# Side-chain swaps in a nanobody against a deazaflavin-dependent oxidoreductase

The target is a deazaflavin-dependent oxidoreductase (nitroreductase family) from Crossiella.

Target sequence: MTYLSSANAAERTLTLAAGPERPKLTYHTDGDRLVVFAAVGGAPQHPNWFHEVLTHPEVTVELDGETFPAVAAVTTGPERYRIWSTAVRRTPALAEYQVRAGARTIPVITLRRREV

Starting nanobody, numbered sequentially along the chain: QVQLVETGGGLVQAGGSLRLSCATSGFTLSDYVMGWYRQAPGKERELVASITLLGRTNYADSVKGRFTISRDNAKNTISLEMNSLKPDDTAVYYCNIDTHIGEHLDNWGQGTQVTVSS

Folding the sequences together gives this model.
């Protein structure tokens, strides 16, 4: 079982179960980790699921019909910059979302599968 | 509650034109990259046009030069001008948030049927 088994999907989508929240998110990959963005378009407020992740980083991921536990981590510094820059090159509209969000820095979150 | 209502479809001969409209509510339209999707029988839904917050547009190669997406944030409306229509453009057309970034909305409208006869 690998994160890469879903790489053939054009719309790379997962469902994240974080407490009562179950957002459906577009994901990217970074090595063996999945990457999601708490963008909510350019809205100026973090989504509720991001706050759940901060409080309880042990989450569940549904991806291509498979469900597995994962650990969420909010990236900072050079790691965040690298992942963000790669994402903006792929999808320039992400930079427009950040401008629209103003003072809210859009979180860049990694998900790493964990053994249960 | 998020709602998306597509109108303007119909039957048109090849080479004809149609203008689709999408009325949006329940979210701040100006915060989102928006798109028009289409789904032909037996095919997956595909994004054919998108428009960003700053008005930057992208088109699928199959419609480039023939379709024009536009937005009117004050009226909560997204539009698709379709010219030089071909039988291969026959599909149900939907508007939604462009889902290539961040959260998906699991709210789709009923769509509007476009049928292009030869």
């Amino acid at each position: 079982m690998t994160y890469l088994s879903s790489a053939n999907a054009a719309e790379r989508t997962l469902t994240l179960a974080a407490g009562p929240e179950r957002p459906k998110l577009t994901y990217h990959t970074d090595g063996d980790r999945l990457v999601v963005f708490a963008a909510v378009g350019g809205a100026p407020q973090h989504p509720n699921w991001f706050h759940e992740v901060l409080t309880h980083p042990e989450v569940t991921v549904e991806l291509d019909g498979e469900t597995f536990p994962a650990v969420a981590a909010v990236t900072t510094g050079p790691e965040r910059y690298r992942i963000w820059s790669t994402a903006v090159r792929r999808t320039p509209a992400l930079a427009e979302y950040q401008v629209r969000a103003g003072a809210r820095t859009i979180p860049v979150i990694t998900l790493r599968r964990r053994e249960v | 509650q998020v709602q998306l209502v597509e109108t303007g479809g119909g039957l048109v001969q090849a080479g004809g034109s149609l203008r689709l409209s999408c009325a949006t509510s329940g979210f701040t339209l100006s915060d989102y990259v928006m798109g028009w999707y289409r789904q032909a029988p037996g095919k997956e839904r595909e994004l054919v046009a998108s428009i960003t917050l700053l008005g930057r547009t992208n088109y699928a190669d199959s419609v480039k030069g023939r379709f024009t997406i536009s937005r009117d944030n004050a009226k909560n409306t997204i539009s698709l001008e379709m010219n030089s229509l071909k039988p291969d453009d026959t599909a149900v057309y939907y508007c939604n948030i462009d889902t290539h970034i961040g959260e998906h909305l699991d709210n789709w409208g009923q769509g509007t049927q476009v049928t292009v006869s030869s």

All structures here are computed, and every effect comes from comparing modelled interfaces rather than from measurement.

## CDR3 and CDR1 along the target's strand and loop

The first variant, Ile101→Met/Gly102→Thr, is predicted to be very harmful. In the starting binder, Ile101 rests against the target's Thr91, Leu94 and Tyr97, while Gly102 makes a backbone hydrogen bond with target Thr26. The variant has no reliable placement. A longer side chain at 101 or a branched one at 102 could crowd this stretch, but their effects can't be separated.

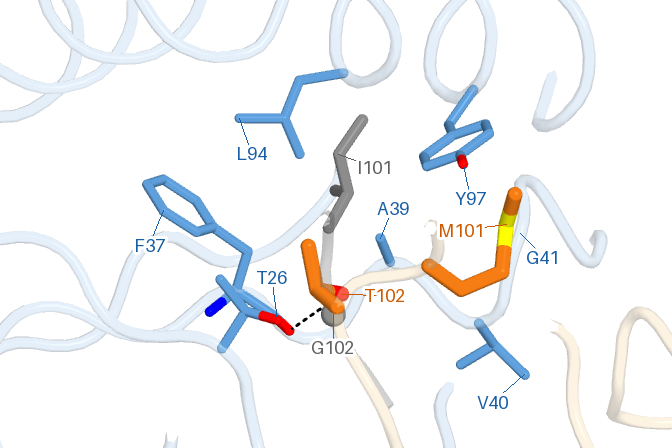
Ile101→Met/Gly102→Thr near target Thr26, Leu94 and Tyr97, with old side chains in gray, new ones in orange and target residues in blue. Only one of the repeated predictions is pictured each time, with dashes for its possible hydrogen bonds; the discussion ignores those that don't recur across predictions.

With Ser30→Thr/Leu53→Arg/Glu103→Tyr, the predicted effect is strongly negative, and the binding position becomes uncertain. Originally, Ser30 and Leu53 both meet the target's Arg100, and Glu103 lies against its Pro23 and Leu25. An arginine at 53 might repel that target arginine, though any of the swaps could be responsible.

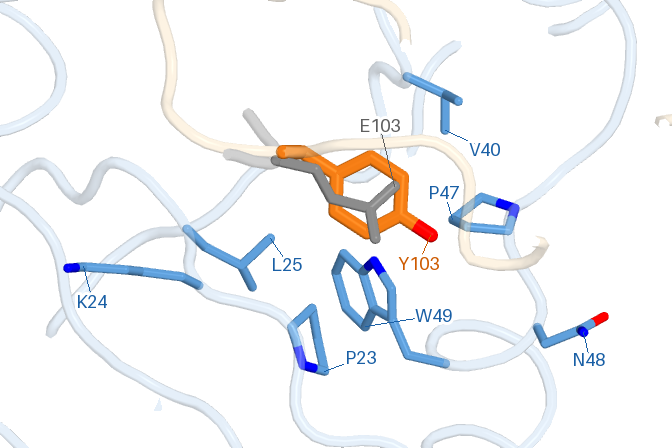
Glu103→Tyr with target Pro23, Leu25, Val40 and Trp49.

Asp31→Leu/Thr99→Asn is predicted to be beneficial and becomes the running best. Position 31 gives up a salt bridge with target Arg100 but keeps its backbone hydrogen bond to target Gly42, and the leucine nestles against Gly42, Ala43 and Arg100. Arginine has a long hydrocarbon stem, so a nonpolar neighbor can suit it. Asn99 retains the backbone bond to target Thr26. Elsewhere, Ser30 loses a side-chain bond to the target's Arg100, while Leu53 gains a backbone one. The gain belongs to the pair of swaps.

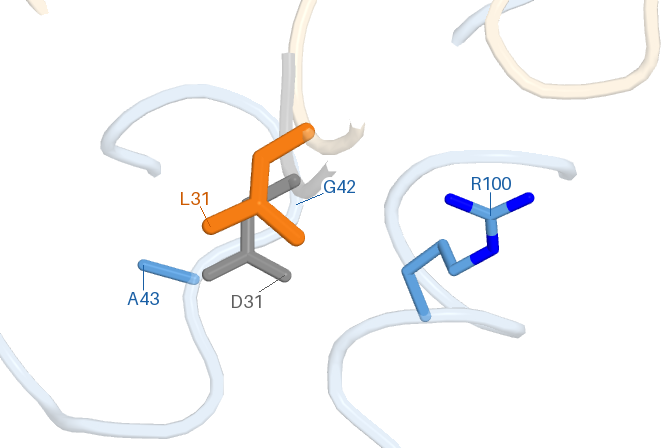
Asp31→Leu beside target Gly42, Ala43 and Arg100.

Adding Ile101→Val/His104→Tyr makes the modelled interaction weaker. In the running best, Ile101 touches the target's Phe37, Ala39, Leu94 and Tyr97, and the shorter valine misses Ala39. Tyr104 keeps the histidine's contacts with target Thr13 and Lys24 and also reaches Glu11, but Leu53 loses its recently gained bond.

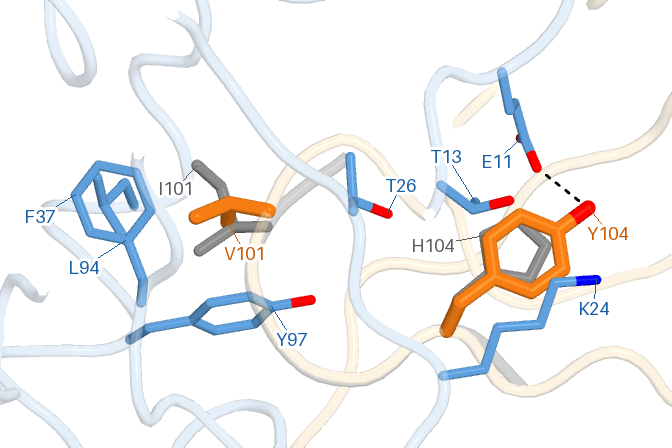
Ile101→Val/His104→Tyr with target Glu11, Thr13, Lys24, Phe37 and Leu94.

Ile101→Val on its own is predicted to be harmful. Valine still meets the target's Phe37 and Leu94 but lets go of Ala39 and Tyr97. Being one carbon shorter than isoleucine, it probably underfills this hydrophobic pocket.

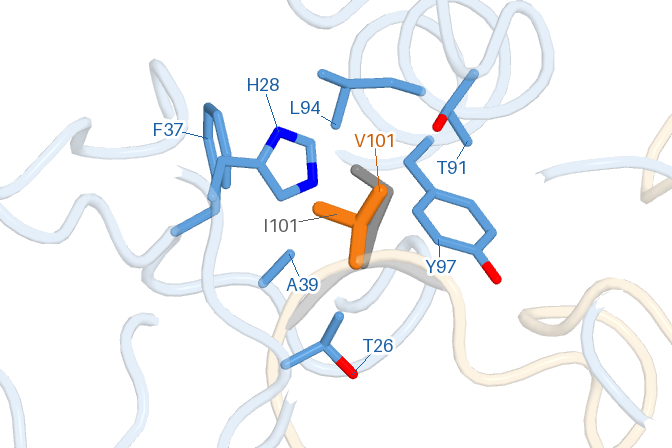
Ile101→Val among target Phe37, Ala39, Leu94 and Tyr97.

For Asn99→Lys/Glu103→Tyr, the modelled interaction gets much weaker, with no dependable arrangement of the two proteins. In the running best, Asn99 bonds to target Thr26. Glu103 touches the target's Leu25 and Val40, pairs backbones with Ala39 and hydrogen-bonds to Trp49. Together, the swaps add bulk and shift the loop's charge toward positive.

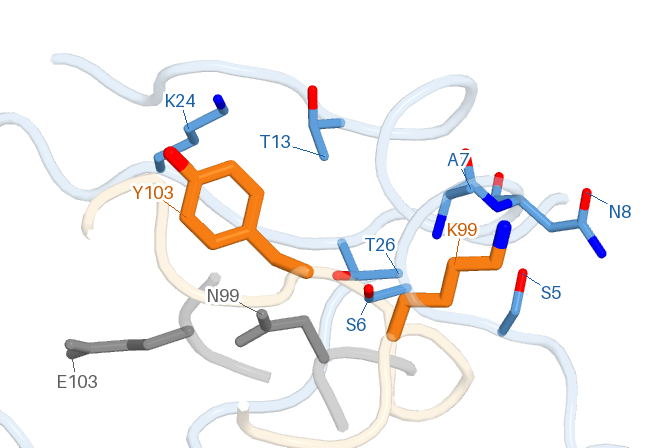
Asn99→Lys/Glu103→Tyr laid onto the earlier design's pose, with target Thr13, Lys24 and Thr26.

Tyr32→Phe/Ile101→Val/His104→Tyr is predicted to be highly deleterious, leaving the docking unresolved. Tyr32 normally covers the target's Val40 and Gly41. The valine is already a predicted liability, but the earlier contacts don't explain why removing a hydroxyl at 32 as well brings such a steep drop.

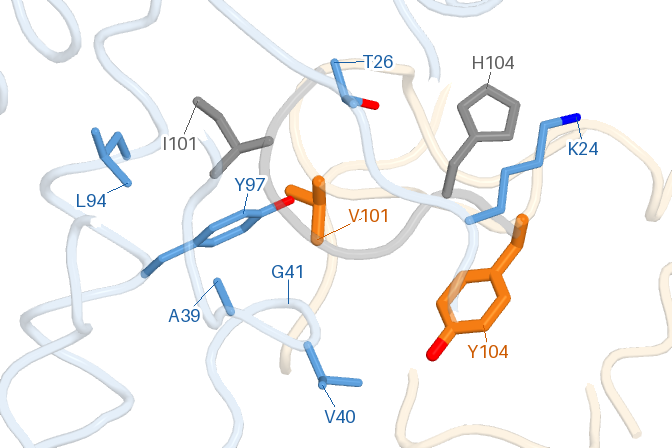
Ile101→Val/His104→Tyr laid onto the earlier design's pose, with target Lys24, Leu94 and Tyr97.

## The helix face and the base of CDR3

The predicted effect of Ser30→Asn/Tyr32→Ser/Arg56→Leu is sharply negative, and no clear binding mode emerges. Serine cannot cover target Val40 and Gly41 as a ring does, and leucine cannot replace Arg56's salt bridge with Glu96 on the target's helix. Either loss could matter, as could disturbing Ser30's backbone bond to target Arg100.

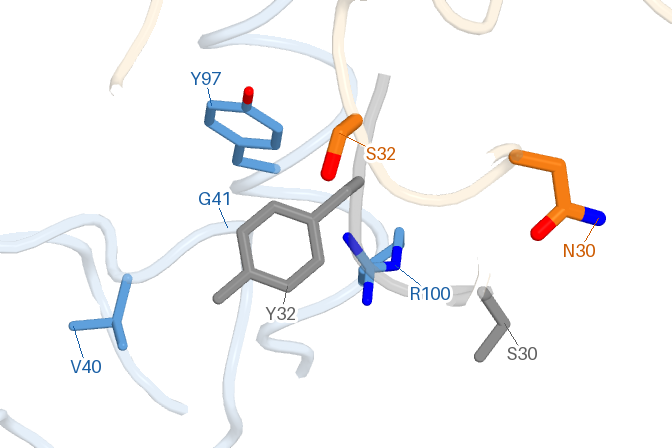
Ser30→Asn/Tyr32→Ser with target Val40, Gly41, Tyr97 and Arg100.

Ser30→Thr/Ile97→Tyr/Asn99→Ser is predicted to be very harmful, with the binder's position left in doubt. Its Ile97 has no lasting target contact, and Ser30 and Asn99 bond through the backbone, so lost side-chain contacts offer little explanation. A bulky ring at the base of CDR3 may alter the loop's shape.

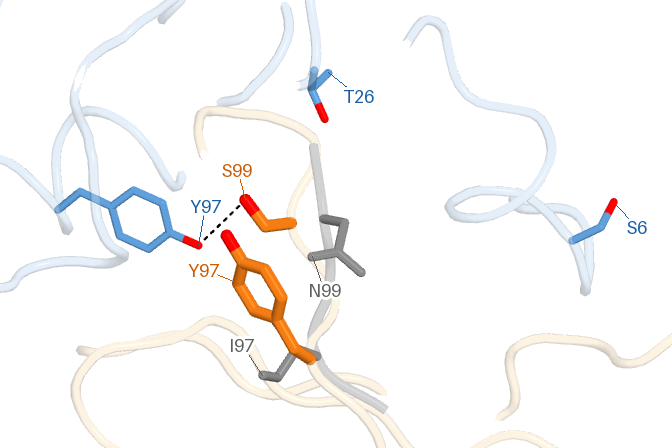
Ile97→Tyr/Asn99→Ser with target Ser6, Thr26 and Tyr97.

## Around the target's Trp49 and Lys24

Glu103→Tyr alone makes the modelled interaction far weaker and the placement unreliable. Glutamate's carboxylate can accept a hydrogen bond from the ring NH of target Trp49, and a large, rigid tyrosine probably cannot fit the same space. This swap could be enough to account for both earlier variants that contain it.

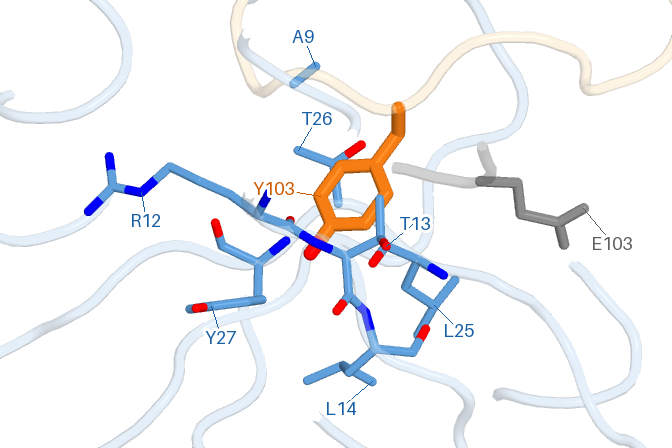
Glu103→Tyr laid onto the earlier design's pose, with target Thr13, Leu25, Thr26 and Tyr27.

Tyr32→Phe/His100→Ser/His104→Tyr is predicted to be helpful, and all three swaps carry forward. Phe32 still covers target Val40 and Gly41. The binder's His100 only grazed the target's Thr26, His28 and Thr91, whereas Ser100 forms a backbone hydrogen bond with His28. Tyr104 keeps its hold on target Thr13 and Lys24 and adds a hydrogen bond to Glu11.

Framework Leu47 also reaches target Tyr3, although Ile101 leaves target Tyr97 and Leu53 loses its bond to target Arg100. The same swaps at 32 and 104 fared badly alongside Val101, so their company matters. The smaller serine may let CDR3 settle better, but no variant tests it alone.

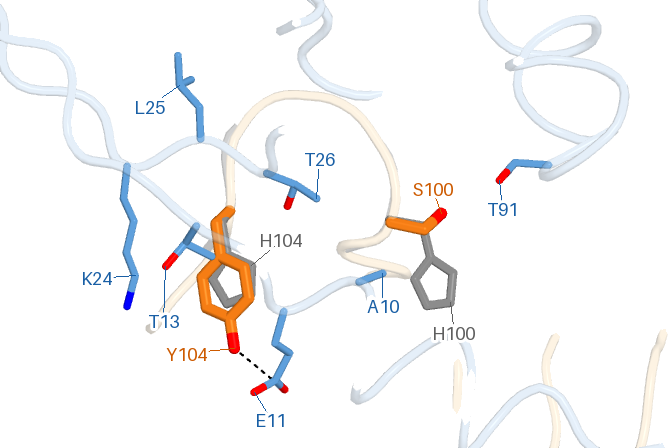
His100→Ser/His104→Tyr with target Glu11, Thr13, Lys24, Thr26 and Thr91.

## CDR2 against the helix

Leu53→Glu/Arg56→Ala/Glu103→Lys is predicted to be strongly deleterious, and it yields no trustworthy complex. Leu53 had rested on the target's Tyr97 and Arg100, and glutamate brings a negative charge close to target Glu96. Lysine at 103 cannot accept the bond from target Trp49. Arg56 only brushes that Glu96 in the running best, so its removal may matter less.

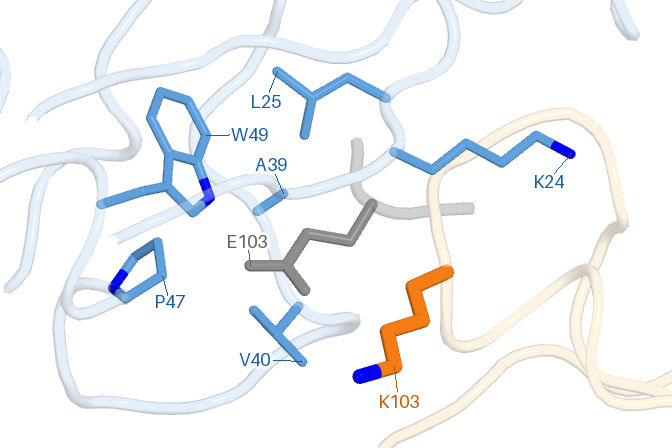
Glu103→Lys laid onto the earlier design's pose, with target Leu25, Ala39, Val40 and Trp49.

With Leu53→Phe/Asp106→Thr, the modelled interaction gets much weaker. Phe53 still lies against the target's helix but lacks leucine's backbone bond to Glu96, and Thr106 gives up the salt bridge with target Lys24. Leu31 also leaves the target's Gly42 and Ala43. It gains a bond to target Arg100, and Ile101 regains target Tyr97, but these apparently don't compensate.

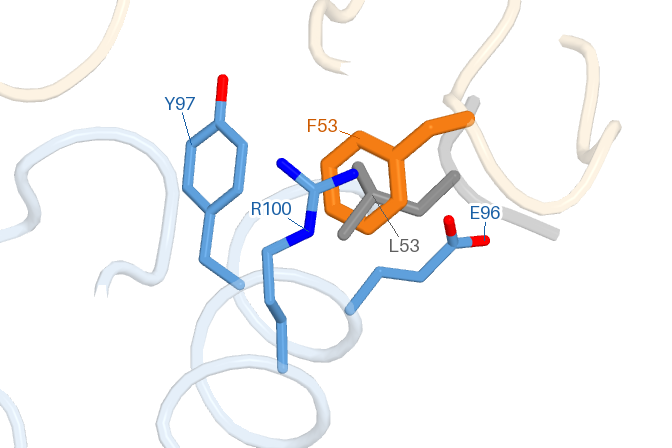
Leu53→Phe against target Glu96, Tyr97 and Arg100.

A large negative effect is predicted for Thr52→Tyr/Leu53→Glu/Ile101→Ser, which finds no convincing position on the target. Thr52 had hydrogen-bonded to target Glu96, and tyrosine may be too long to do so. The other swaps put polar side chains in nonpolar sites, including Ile101's pocket among target Phe37, Thr91 and Leu94.

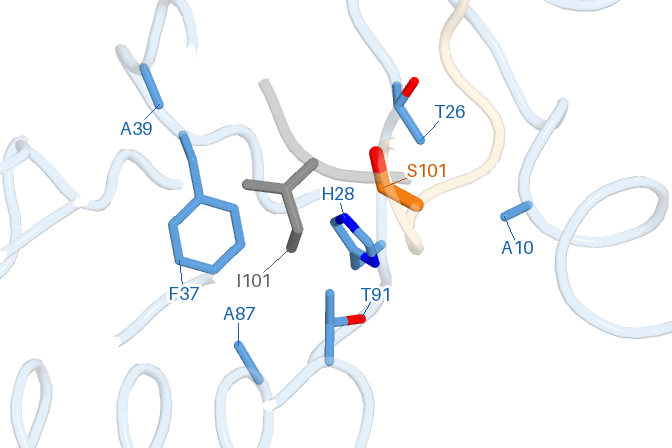
Ile101→Ser laid onto the earlier design's pose, with target Phe37, Ala39 and Thr91.

Leu53→Val by itself is predicted to be very harmful. Valine touches the target's Glu96 and Tyr97, but its backbone bond shifts from Glu96 to Arg100, and it no longer packs against that arginine. Farther away, Tyr104 loses target Glu11. Leucine's length and shape may set how the whole binder sits.

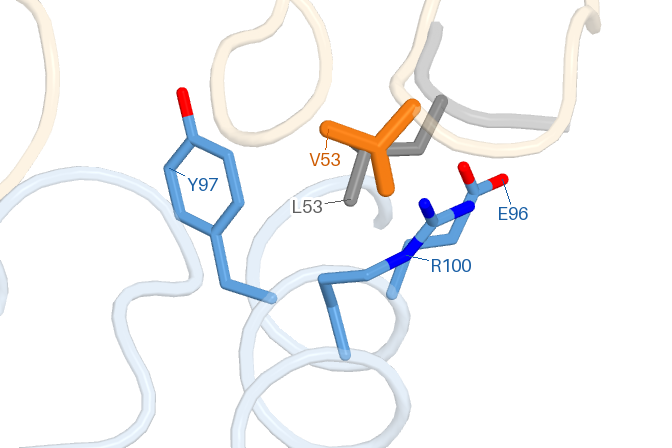
Leu53→Val against target Glu96, Tyr97 and Arg100.

## CDR3 between Thr26 and Val40 of the target

For Phe32→Met/Gly102→Ser/Tyr104→Phe, the predicted effect is strongly negative and the docking is ambiguous. The swaps remove the ring over target Val40 and the hydroxyl that bonds to target Glu11. They also add a side chain where Gly102 pairs with target Thr26. Both variants that replace this glycine fare badly, hinting at little room, though each carries other swaps.

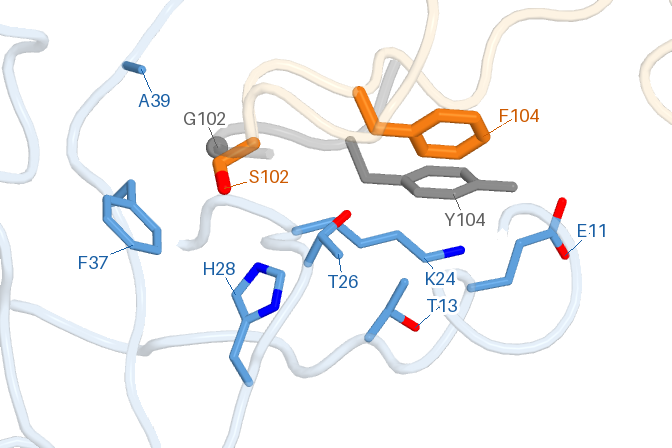
Gly102→Ser/Tyr104→Phe laid onto the earlier design's pose, with target Glu11, Lys24, Thr26 and His28.

Leu105→Phe is predicted to be beneficial and is kept. Leucine makes no persistent target contact, and phenylalanine just skims target Val40. So light a touch hardly explains the gain, and the ring may instead help brace CDR3.

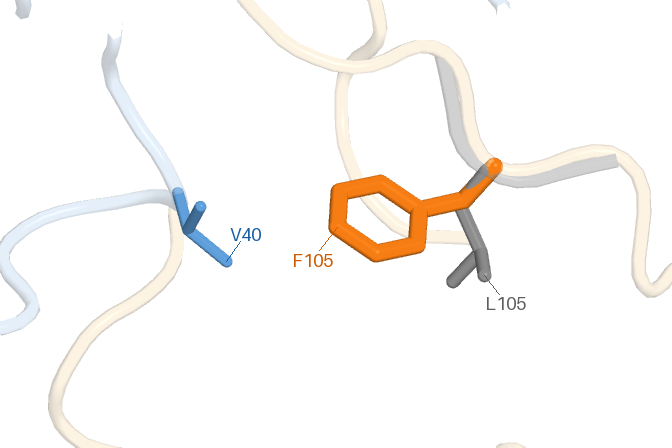
Leu105→Phe near target Val40.

## What this target wants from a binder

The best design overall carries Asp31→Leu/Tyr32→Phe/Thr99→Asn/His100→Ser/His104→Tyr/Leu105→Phe, and its modelled interaction is far stronger than that of the starting nanobody.

Final sequence: QVQLVETGGGLVQAGGSLRLSCATSGFTLSLFVMGWYRQAPGKERELVASITLLGRTNYADSVKGRFTISRDNAKNTISLEMNSLKPDDTAVYYCNIDNSIGEYFDNWGQGTQVTVSS

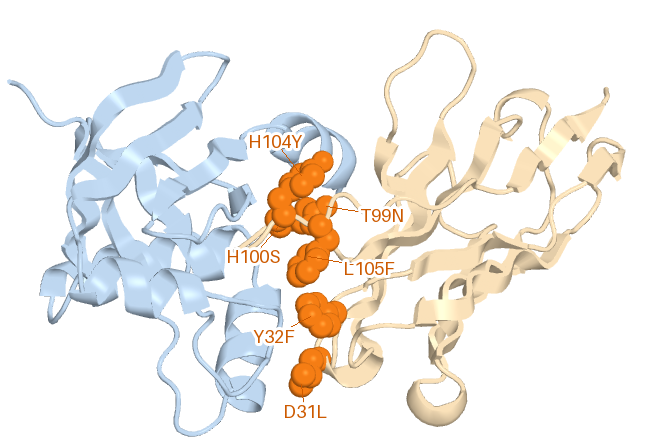
The final complex, with the target in pale blue, the binder in pale orange and side chains that differ from the start as orange spheres.

The predictions favor a CDR3 that makes backbone hydrogen bonds along the target's Lys24, Thr26 and His28, with a small serine at binder position 100 and glycine at 102. They favor Ile101 filling the pocket by target Phe37 and Leu94, Glu103 bonding to target Trp49, and Asp106 pairing with target Lys24. Aromatic rings suit 104 and 105, although Tyr104's bond to target Glu11 is absent from the final model.

In CDR1, the favored arrangement lays nonpolar Leu31 and aromatic Phe32 over the target loop from Val40 to Ala43. In CDR2, Leu53 fits against target Tyr97 and Arg100, while Thr52's hydroxyl, Leu54's backbone and Arg56's positive charge engage target Glu96.

The clearest predicted penalties, each seen with a single swap, come from shortening Leu53 or Ile101 to valine and from putting tyrosine at 103. Combined swaps also argue, less firmly, against a charge at 53, a side chain at 102 and losing the ring at 32.